# Tuning an antibody Fv against glutaredoxin

The target is a glutaredoxin from Actinomycetota.

Target sequence: MRDGSVMEIVLLSQDHCKWCDDAKAILERITPAYPASFVVVDLDSAAGRELAARGGVLFPPGLFIDGDLFSYGRLSQRKLARELDQQLSNRDQR

Starting Fv, with each chain numbered sequentially: VH: EVQLVESGGGLVQPGGSLRLSCAASGYTFTDYFIHWVRQAPGKGLEWVGYNDPKTGSTNYNEKFKGRFTISSDKSKNTAYLQMNSLRAEDTAVYYCSRLTMLGGFLYWGQGTLVTVSS VL: DIQMTQSPSSLSASVGDRVTITCRASQATDGLLAWYQQKPGKAPKLLIYSVSSLQTGVPSRFSGSGSGTDFTLTISSLQPEDFATYYCQESSRLPITFGQGTKVEIK

The two are predicted to dock like this:
Amino acid sequence: MRDGSVMEIVLLSQDHCKWCDDAKAILERITPAYPASFVVVDLDSAAGRELAARGGVLFPPGLFIDGDLFSYGRLSQRKLARELDQQLSNRDQR
Amino acid sequence: EVQLVESGGGLVQPGGSLRLSCAASGYTFTDYFIHWVRQAPGKGLEWVGYNDPKTGSTNYNEKFKGRFTISSDKSKNTAYLQMNSLRAEDTAVYYCSRLTMLGGFLYWGQGTLVTVSS
Amino acid sequence: DIQMTQSPSSLSASVGDRVTITCRASQATDGLLAWYQQKPGKAPKLLIYSVSSLQTGVPSRFSGSGSGTDFTLTISSLQPEDFATYYCQESSRLPITFGQGTKVEIK
Repeated sequence: MRDGSVMEIVLLSQDHCKWCDDAKAILERITPAYPASFVVVDLDSAAGRELAARGGVLFPPGLFIDGDLFSYGRLSQRKLARELDQQLSNRDQR
Repeated sequence: EVQLVESGGGLVQPGGSLRLSCAASGYTFTDYFIHWVRQAPGKGLEWVGYNDPKTGSTNYNEKFKGRFTISSDKSKNTAYLQMNSLRAEDTAVYYCSRLTMLGGFLYWGQGTLVTVSS
Repeated sequence: DIQMTQSPSSLSASVGDRVTITCRASQATDGLLAWYQQKPGKAPKLLIYSVSSLQTGVPSRFSGSGSGTDFTLTISSLQPEDFATYYCQESSRLPITFGQGTKVEIK
């Protein structure tokens, strides 16, 4: 994870959720440009309920980067790319 | 480091009650649910339920609904399993654990044995 | 509820053997499947999460695979310390459910 590992992105998602579908599309489009991967976790699963509670996610989608909440609700590709750039820059300073 | 320590197990008669404790340390207690999982002697693992220490929200395996209550006290970093109307089949080692964001139980206590017998 | 059925219930094997344990879900899961090792008197130890991801500190001889309803834990070359009971666990739905276990014994 920290020694050249991939950034772990978790998308907290729900069926019949347009913003969730949009967020998945954004992740599929931009994560290949980064050392990042993502997994989708159902909001109604045990892990999903705990993740939503831990992050304070009030409505889907929720997006977590390396265990920390990045955002919830409608995902901004521009804001996400800026955050991934920043995370990568922070790792390279070592 | 993350530690979970169960206590309060012992011998109890059928129909009795017992409260188990799970003392947590090494992390921010309110950031994670506490789950209870049990294992009868020589048997497999069975999920009992969880409590969210931040809000008090719970979820239970339907098998235990009405007899078991999971709670927590965030001022003591401790979760509880109150068991009422105990039966012989409730004899088990009881564990508390934390679920990872990808659905695995990484941190476990050592377990506490509850024996329900006349 | 998703019920998890493991097979075999037990097996006998020798050091060096390739061991395969399967877990079948009663309905398709969303990939939140984990595998545990448990030795007598100890809490379960997480081996694999998300079907195929190896937990930190777990030897690379352990691997997981599968999708949908059928999942497999493989031990590529069994070691003396691997004689234990193994459980799968599914958490894509509530309640969280475990397989009944597979006991791996020395032949």

All structures and binding effects here are computed, and only experiments could confirm them.

## The heavy chain at the target helix

The first candidate combines heavy F33I and heavy N59F. F33, in CDR-H1, lies against target R49, E50 and A53 and makes a backbone hydrogen bond to E50, while N59, in CDR-H2, only grazes R49. With these changes, predicted affinity falls sharply relative to the parent, here the starting Fv. The candidate cannot be placed reliably on the target and is dropped. Branched isoleucine may cover the helix less well than a flat ring, though the extra bulk at heavy 59 could also be responsible.

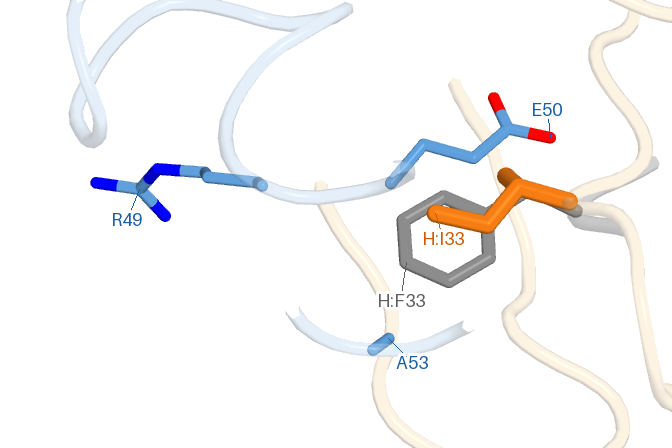
Heavy F33I is overlaid on the parent's pose beside target R49, E50 and A53, with the old side chain gray, the new one orange and target residues blue. The close-ups each come from a single predicted structure, whose polar contacts are dashed; some don't hold up in repeat predictions, and the text doesn't count them.

In CDR-H3, heavy L99F alters a leucine resting on target A46 and A47, and heavy M101S a methionine touching target V10 and L51. Compared with the parent, the pair is predicted to reduce affinity greatly. No dependable binding mode emerges, so the parent stays. Serine is probably too short and polar for that hydrophobic patch, and phenylalanine may crowd the alanines.

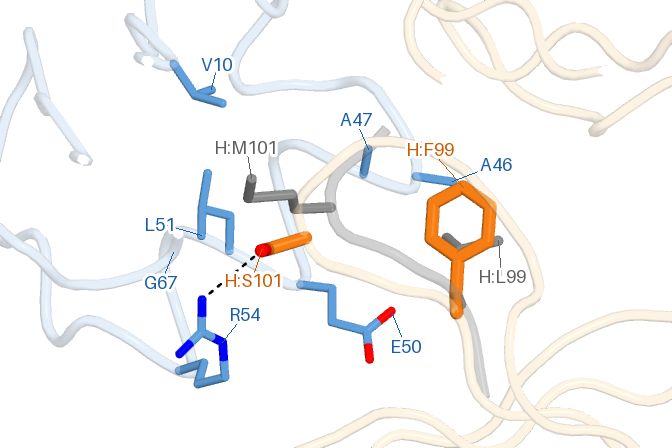
Heavy L99F and M101S are shown with target residues including V10, A46, A47 and L51.

Next come heavy T100W and light S91W. Heavy T100 brushes target A47, and light S91, in CDR-L3, forms a backbone-to-backbone hydrogen bond with target A46. Here is what the changes do to predicted affinity: they lower it steeply. The candidate's position is uncertain, and it is discarded. Small target alanines allow a close approach, which may leave no room for tryptophan.

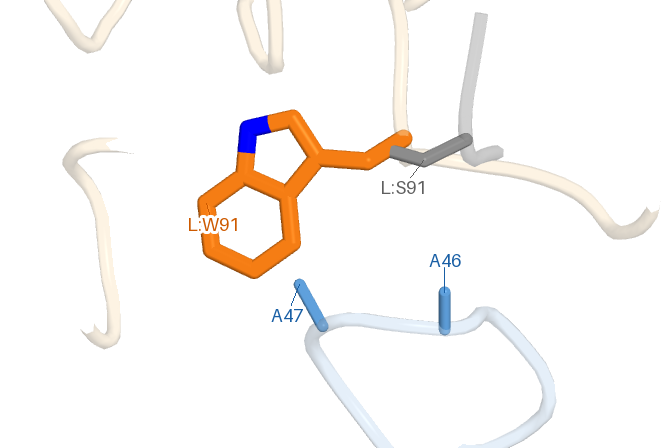
Light S91W is shown near target A46 and A47.

## CDR-L3 and its heavy-chain neighbors

Heavy F33K replaces the ring over target R49, E50 and A53, while light L94E replaces a leucine against target A46 and R49. According to the prediction, this candidate binds far worse than the parent. It has no trustworthy pose and is not kept. Lysine near E50 and glutamate near R49 look complementary on paper, but any attraction may not repay the lost nonpolar contact and the cost of stripping water from charges.

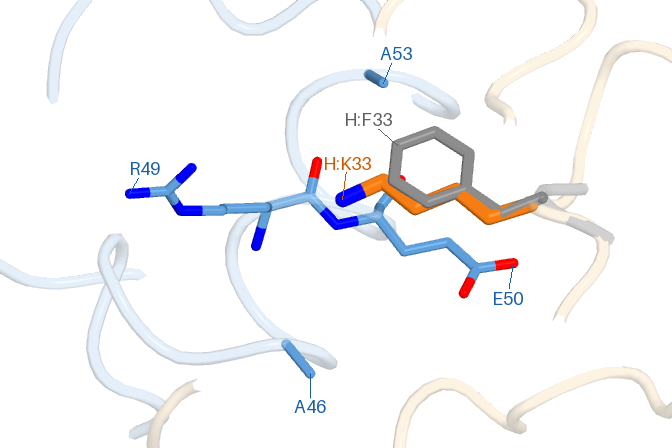
Heavy F33K is overlaid on the parent's pose beside target A46, R49, E50 and A53.

Heavy Y50F removes the hydroxyl from a CDR-H2 tyrosine that skims target R49, and light L94T shortens the leucine on target A46 and R49. Frankly, this candidate looks like a step backward in predicted affinity. Its placement is unreliable too, so there are no new contacts to explain the loss. The parent is unchanged.

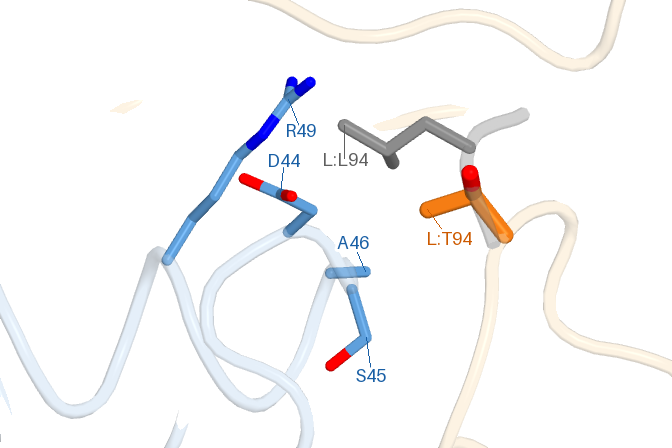
Light L94T is shown beside target D44, S45, A46 and R49.

Light S92N lengthens a serine that has only slight contact with target S45, and light L94Q puts an amide in place of the leucine on A46 and R49. Through these changes, predicted affinity rises substantially, and the candidate becomes the parent.

Light N92 hydrogen-bonds to the backbone of target V40 and D42 and rests against V41, while light Q94 just brushes target D44, S45 and A46. Heavy W47 and Y50 now meet A46, which loses its contact with heavy L99 and its bond to light S91. Heavy M101 also reaches target F64. An asparagine amide can both donate and accept hydrogen bonds, which suits the exposed edge of a strand. That is a plausible source of the gain, although neither change is tried alone.

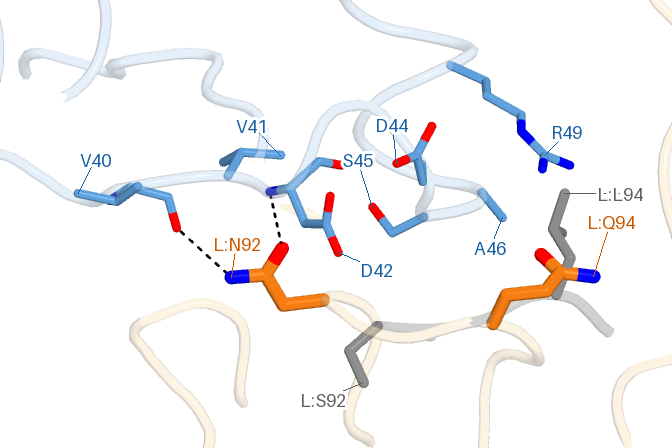
Light S92N and L94Q are shown with target V40, V41, D42, D44, S45, A46 and R49.

## The strands around target E8

Heavy D52E extends a CDR-H2 side chain that grazes target A53. Light Y49N replaces a framework tyrosine that hydrogen-bonds to target E8 in the current parent. Relative to that parent, the pair is predicted to leave affinity about the same. Heavy E52 still only grazes A53, and light N49 makes no lasting contact. The tyrosine's bond therefore seems dispensable, perhaps because water can replace it. Neither change is carried forward.

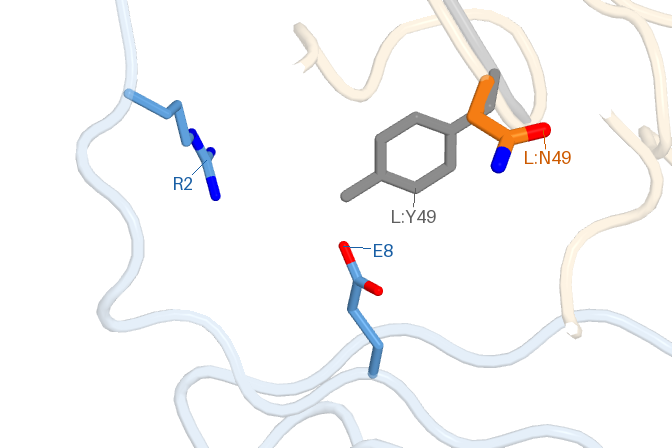
Light Y49N is shown with target R2 and E8.

Light S50R enlarges a CDR-L2 serine that skims target V39. Light R93P replaces an arginine that formed a salt bridge with target D42 in the starting Fv but now only brushes S45 and A46. The effect on computed affinity is a large drop, so the parent stands.

Light R50 lies against target E8 and V39, forms a salt bridge with E8 and hydrogen-bonds to the backbone of I9. Light S53 also bonds to E8, and light N92 gains contact with D42, while light P93 has no steady partner. These gains do not explain the result. Proline may strain CDR-L3 right beside N92, or the arginine may be costly to bury.

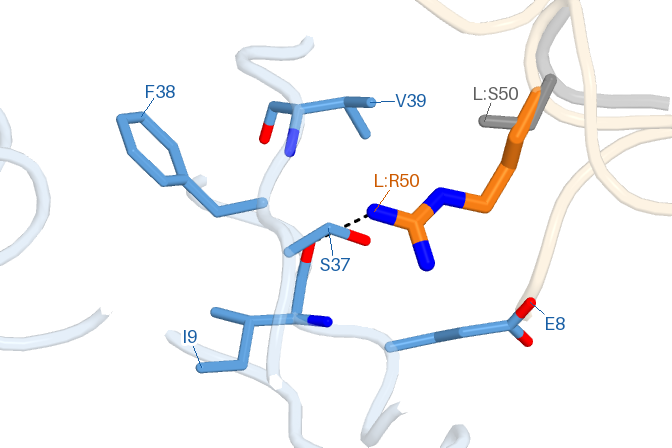
Light S50R is shown with target residues including E8, I9 and V39.

Heavy M101F replaces the methionine touching target V10, L51, F64 and G67, and light Y49D replaces the tyrosine bonded to target E8. The prediction has this candidate binding better than the parent, and both changes are carried forward.

Heavy F101 keeps V10 and G67 but trades L51 and F64 for E8 and D66. Heavy L102 now meets target E8, and light L32 meets target V39. Light D49 has no stable contact, much like the earlier asparagine. That suggests the rigid ring at heavy 101 fits this surface well, though its contribution is not isolated.

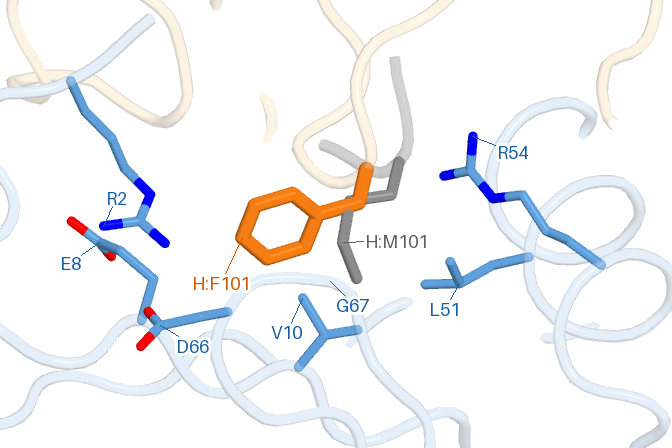
Heavy M101F is shown among target residues including E8, V10, L51, D66 and G67.

## The helix face and the flanking loops

Heavy Y32E replaces a CDR-H1 tyrosine lying against target R54, and heavy G103I adds a side chain where CDR-H3 grazes target A47. In predicted affinity, this candidate looks like a long step backward, and it is set aside. Heavy E32 forms a salt bridge with R54 but also sits near the like charge of target E50. Heavy I103 contacts target A47 and L51, and heavy L99 reaches E50. Repulsion may offset the salt bridge, or the loop may need glycine's flexibility.

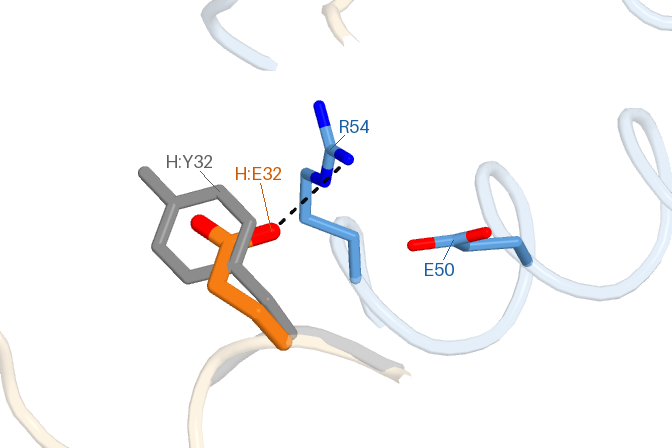
Heavy Y32E is shown beside target E50 and R54.

Heavy Y50K replaces the ring that now rests on target A46, and light L54F enlarges a CDR-L2 leucine with only faint contact to target M1 and R2. With this pair, modelled affinity falls far below the parent's. No credible pose is found, and the parent remains. Lysine would bring a positive charge to a nonpolar contact near target R49, a likely penalty, although the light-chain change cannot be excluded.

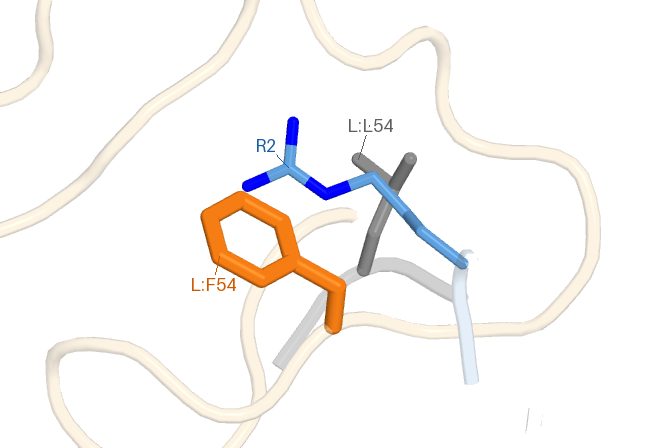
Light L54F is shown near target R2.

Heavy L102S shortens the leucine against target E8. Light Q94L restores the original leucine where glutamine brushes target D44, S45, A46 and R49. Compared with the parent, these changes are expected to weaken binding severely. The candidate has no well-defined position and is dropped. Serine may lose useful packing, or leucine at light 94 may no longer suit the rearranged contacts around A46.

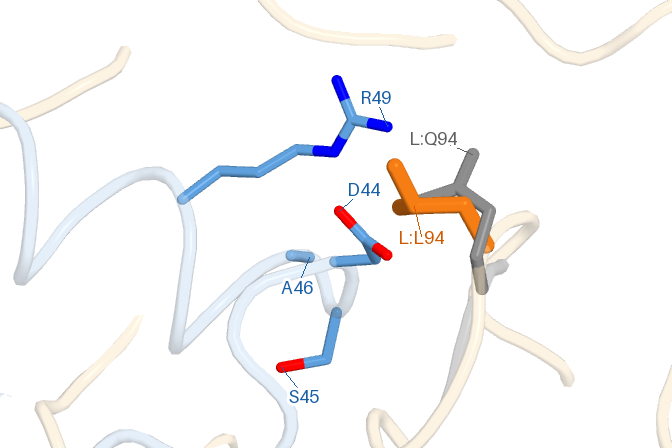
Light Q94L is shown beside target D44, S45, A46 and R49.

Heavy F33S removes the ring over target R49, E50 and A53, while light L32W enlarges a CDR-L1 leucine seated on target V39 and V41. What this does to predicted affinity is cut it sharply. The complex cannot be modelled with confidence, so the parent stays. Serine could leave a gap over the helix, and tryptophan could overfill the space beside the valines.

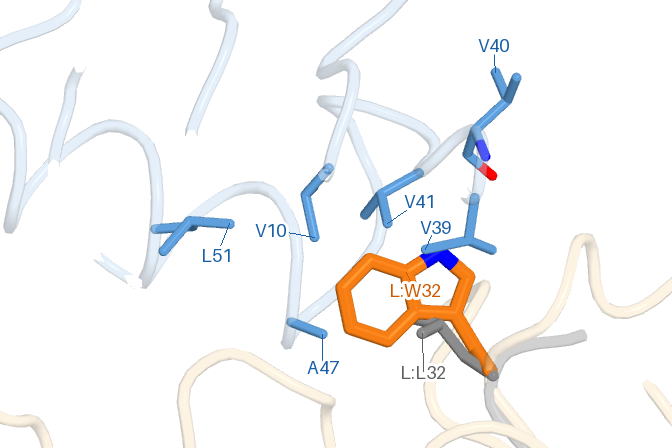
Light L32W is overlaid on the parent's pose near target residues including V39, V40 and V41.

Heavy F33R puts a long cationic side chain in place of that same ring, and light L54H alters the leucine skimming target M1 and R2. According to the prediction, the candidate binds much worse than the parent. It lacks a convincing pose and is not kept. Like lysine, arginine might be drawn to target E50 yet repelled by R49, and neither reproduces the ring's shape.

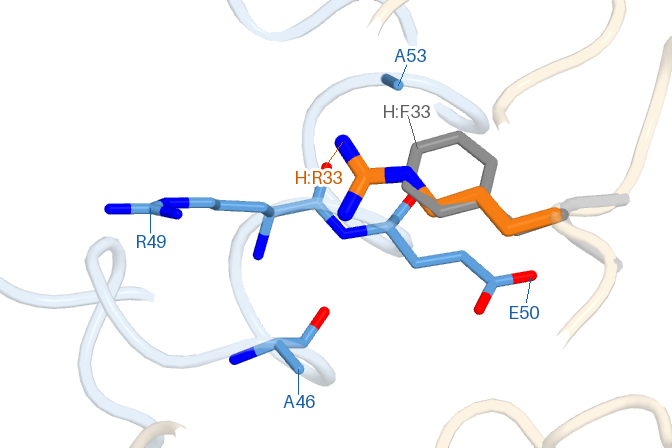
Heavy F33R is overlaid on the parent's pose beside target A46, R49, E50 and A53.

Heavy F33W offers a larger ring to target R49, E50 and A53, and heavy L102K swaps the leucine against target E8 for lysine. This candidate looks like a major setback in predicted affinity, and the parent is retained.

Heavy W33 preserves the phenylalanine's contacts, including the backbone hydrogen bond, and heavy K102 stays against E8 and adds a salt bridge. Heavy F101 shifts from target E8 to L51, and heavy W47 loses target A46. An aromatic residue at heavy 33 thus seems able to maintain a pose, but either change may disturb the surrounding fit.

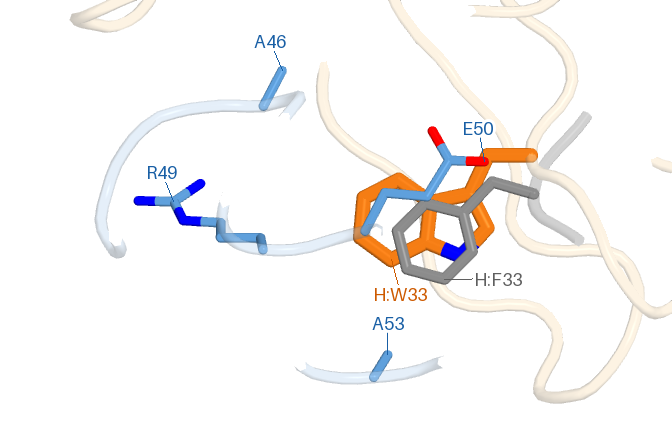
Heavy F33W is shown beside target A46, R49, E50 and A53.

## What glutaredoxin asks of a binder

The best design carries heavy M101F and light Y49D, S92N and L94Q. Its interface is modelled with confidence, and it is predicted to bind far better than the starting Fv.

Final sequence: VH: EVQLVESGGGLVQPGGSLRLSCAASGYTFTDYFIHWVRQAPGKGLEWVGYNDPKTGSTNYNEKFKGRFTISSDKSKNTAYLQMNSLRAEDTAVYYCSRLTFLGGFLYWGQGTLVTVSS VL: DIQMTQSPSSLSASVGDRVTITCRASQATDGLLAWYQQKPGKAPKLLIDSVSSLQTGVPSRFSGSGSGTDFTLTISSLQPEDFATYYCQESNRQPITFGQGTKVEIK

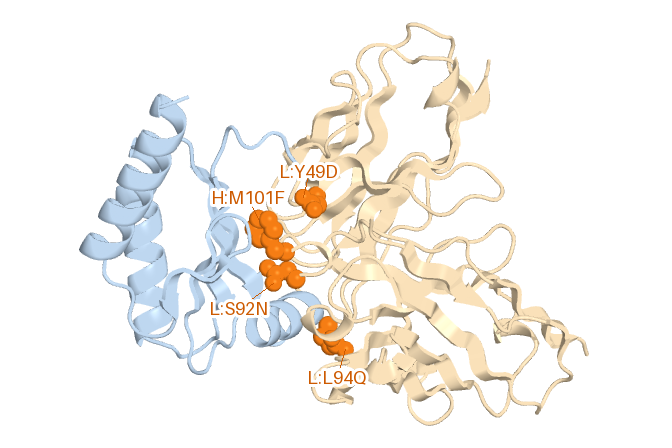
The final complex is shown with the target pale blue, the binder pale orange and the side chains that differ from the start as orange spheres.

Along the target helix, the predictions favor aromatic and nonpolar cover: heavy F33 over R49, E50 and A53, heavy Y32 on R54, heavy L99 on A47, and heavy W47, heavy Y50 and light I96 around A46. Heavy H35 and N59 add hydrogen bonds to target E50 and R49, respectively.

On the strands, they favor asparagine at light 92 for the backbone of target V40 and D42, accompanied by glutamine at light 94, with leucine at light 32 on target V39 and V41. Phenylalanine at heavy 101 spans target E8, V10, D66 and G67, with heavy L102 also against E8. Light 49 appears tolerant of small polar residues.

The predictions disfavor candidates that replace heavy F33, put tryptophan in close quarters, shrink the hydrophobic residues of CDR-H3 or place proline at light 93. New salt bridges to target E8 or R54 appear only in candidates that fare much worse. Because all changes come in pairs, these lessons about single positions remain inferences, but overall they favor close shape fit and backbone hydrogen bonds over added charge pairs.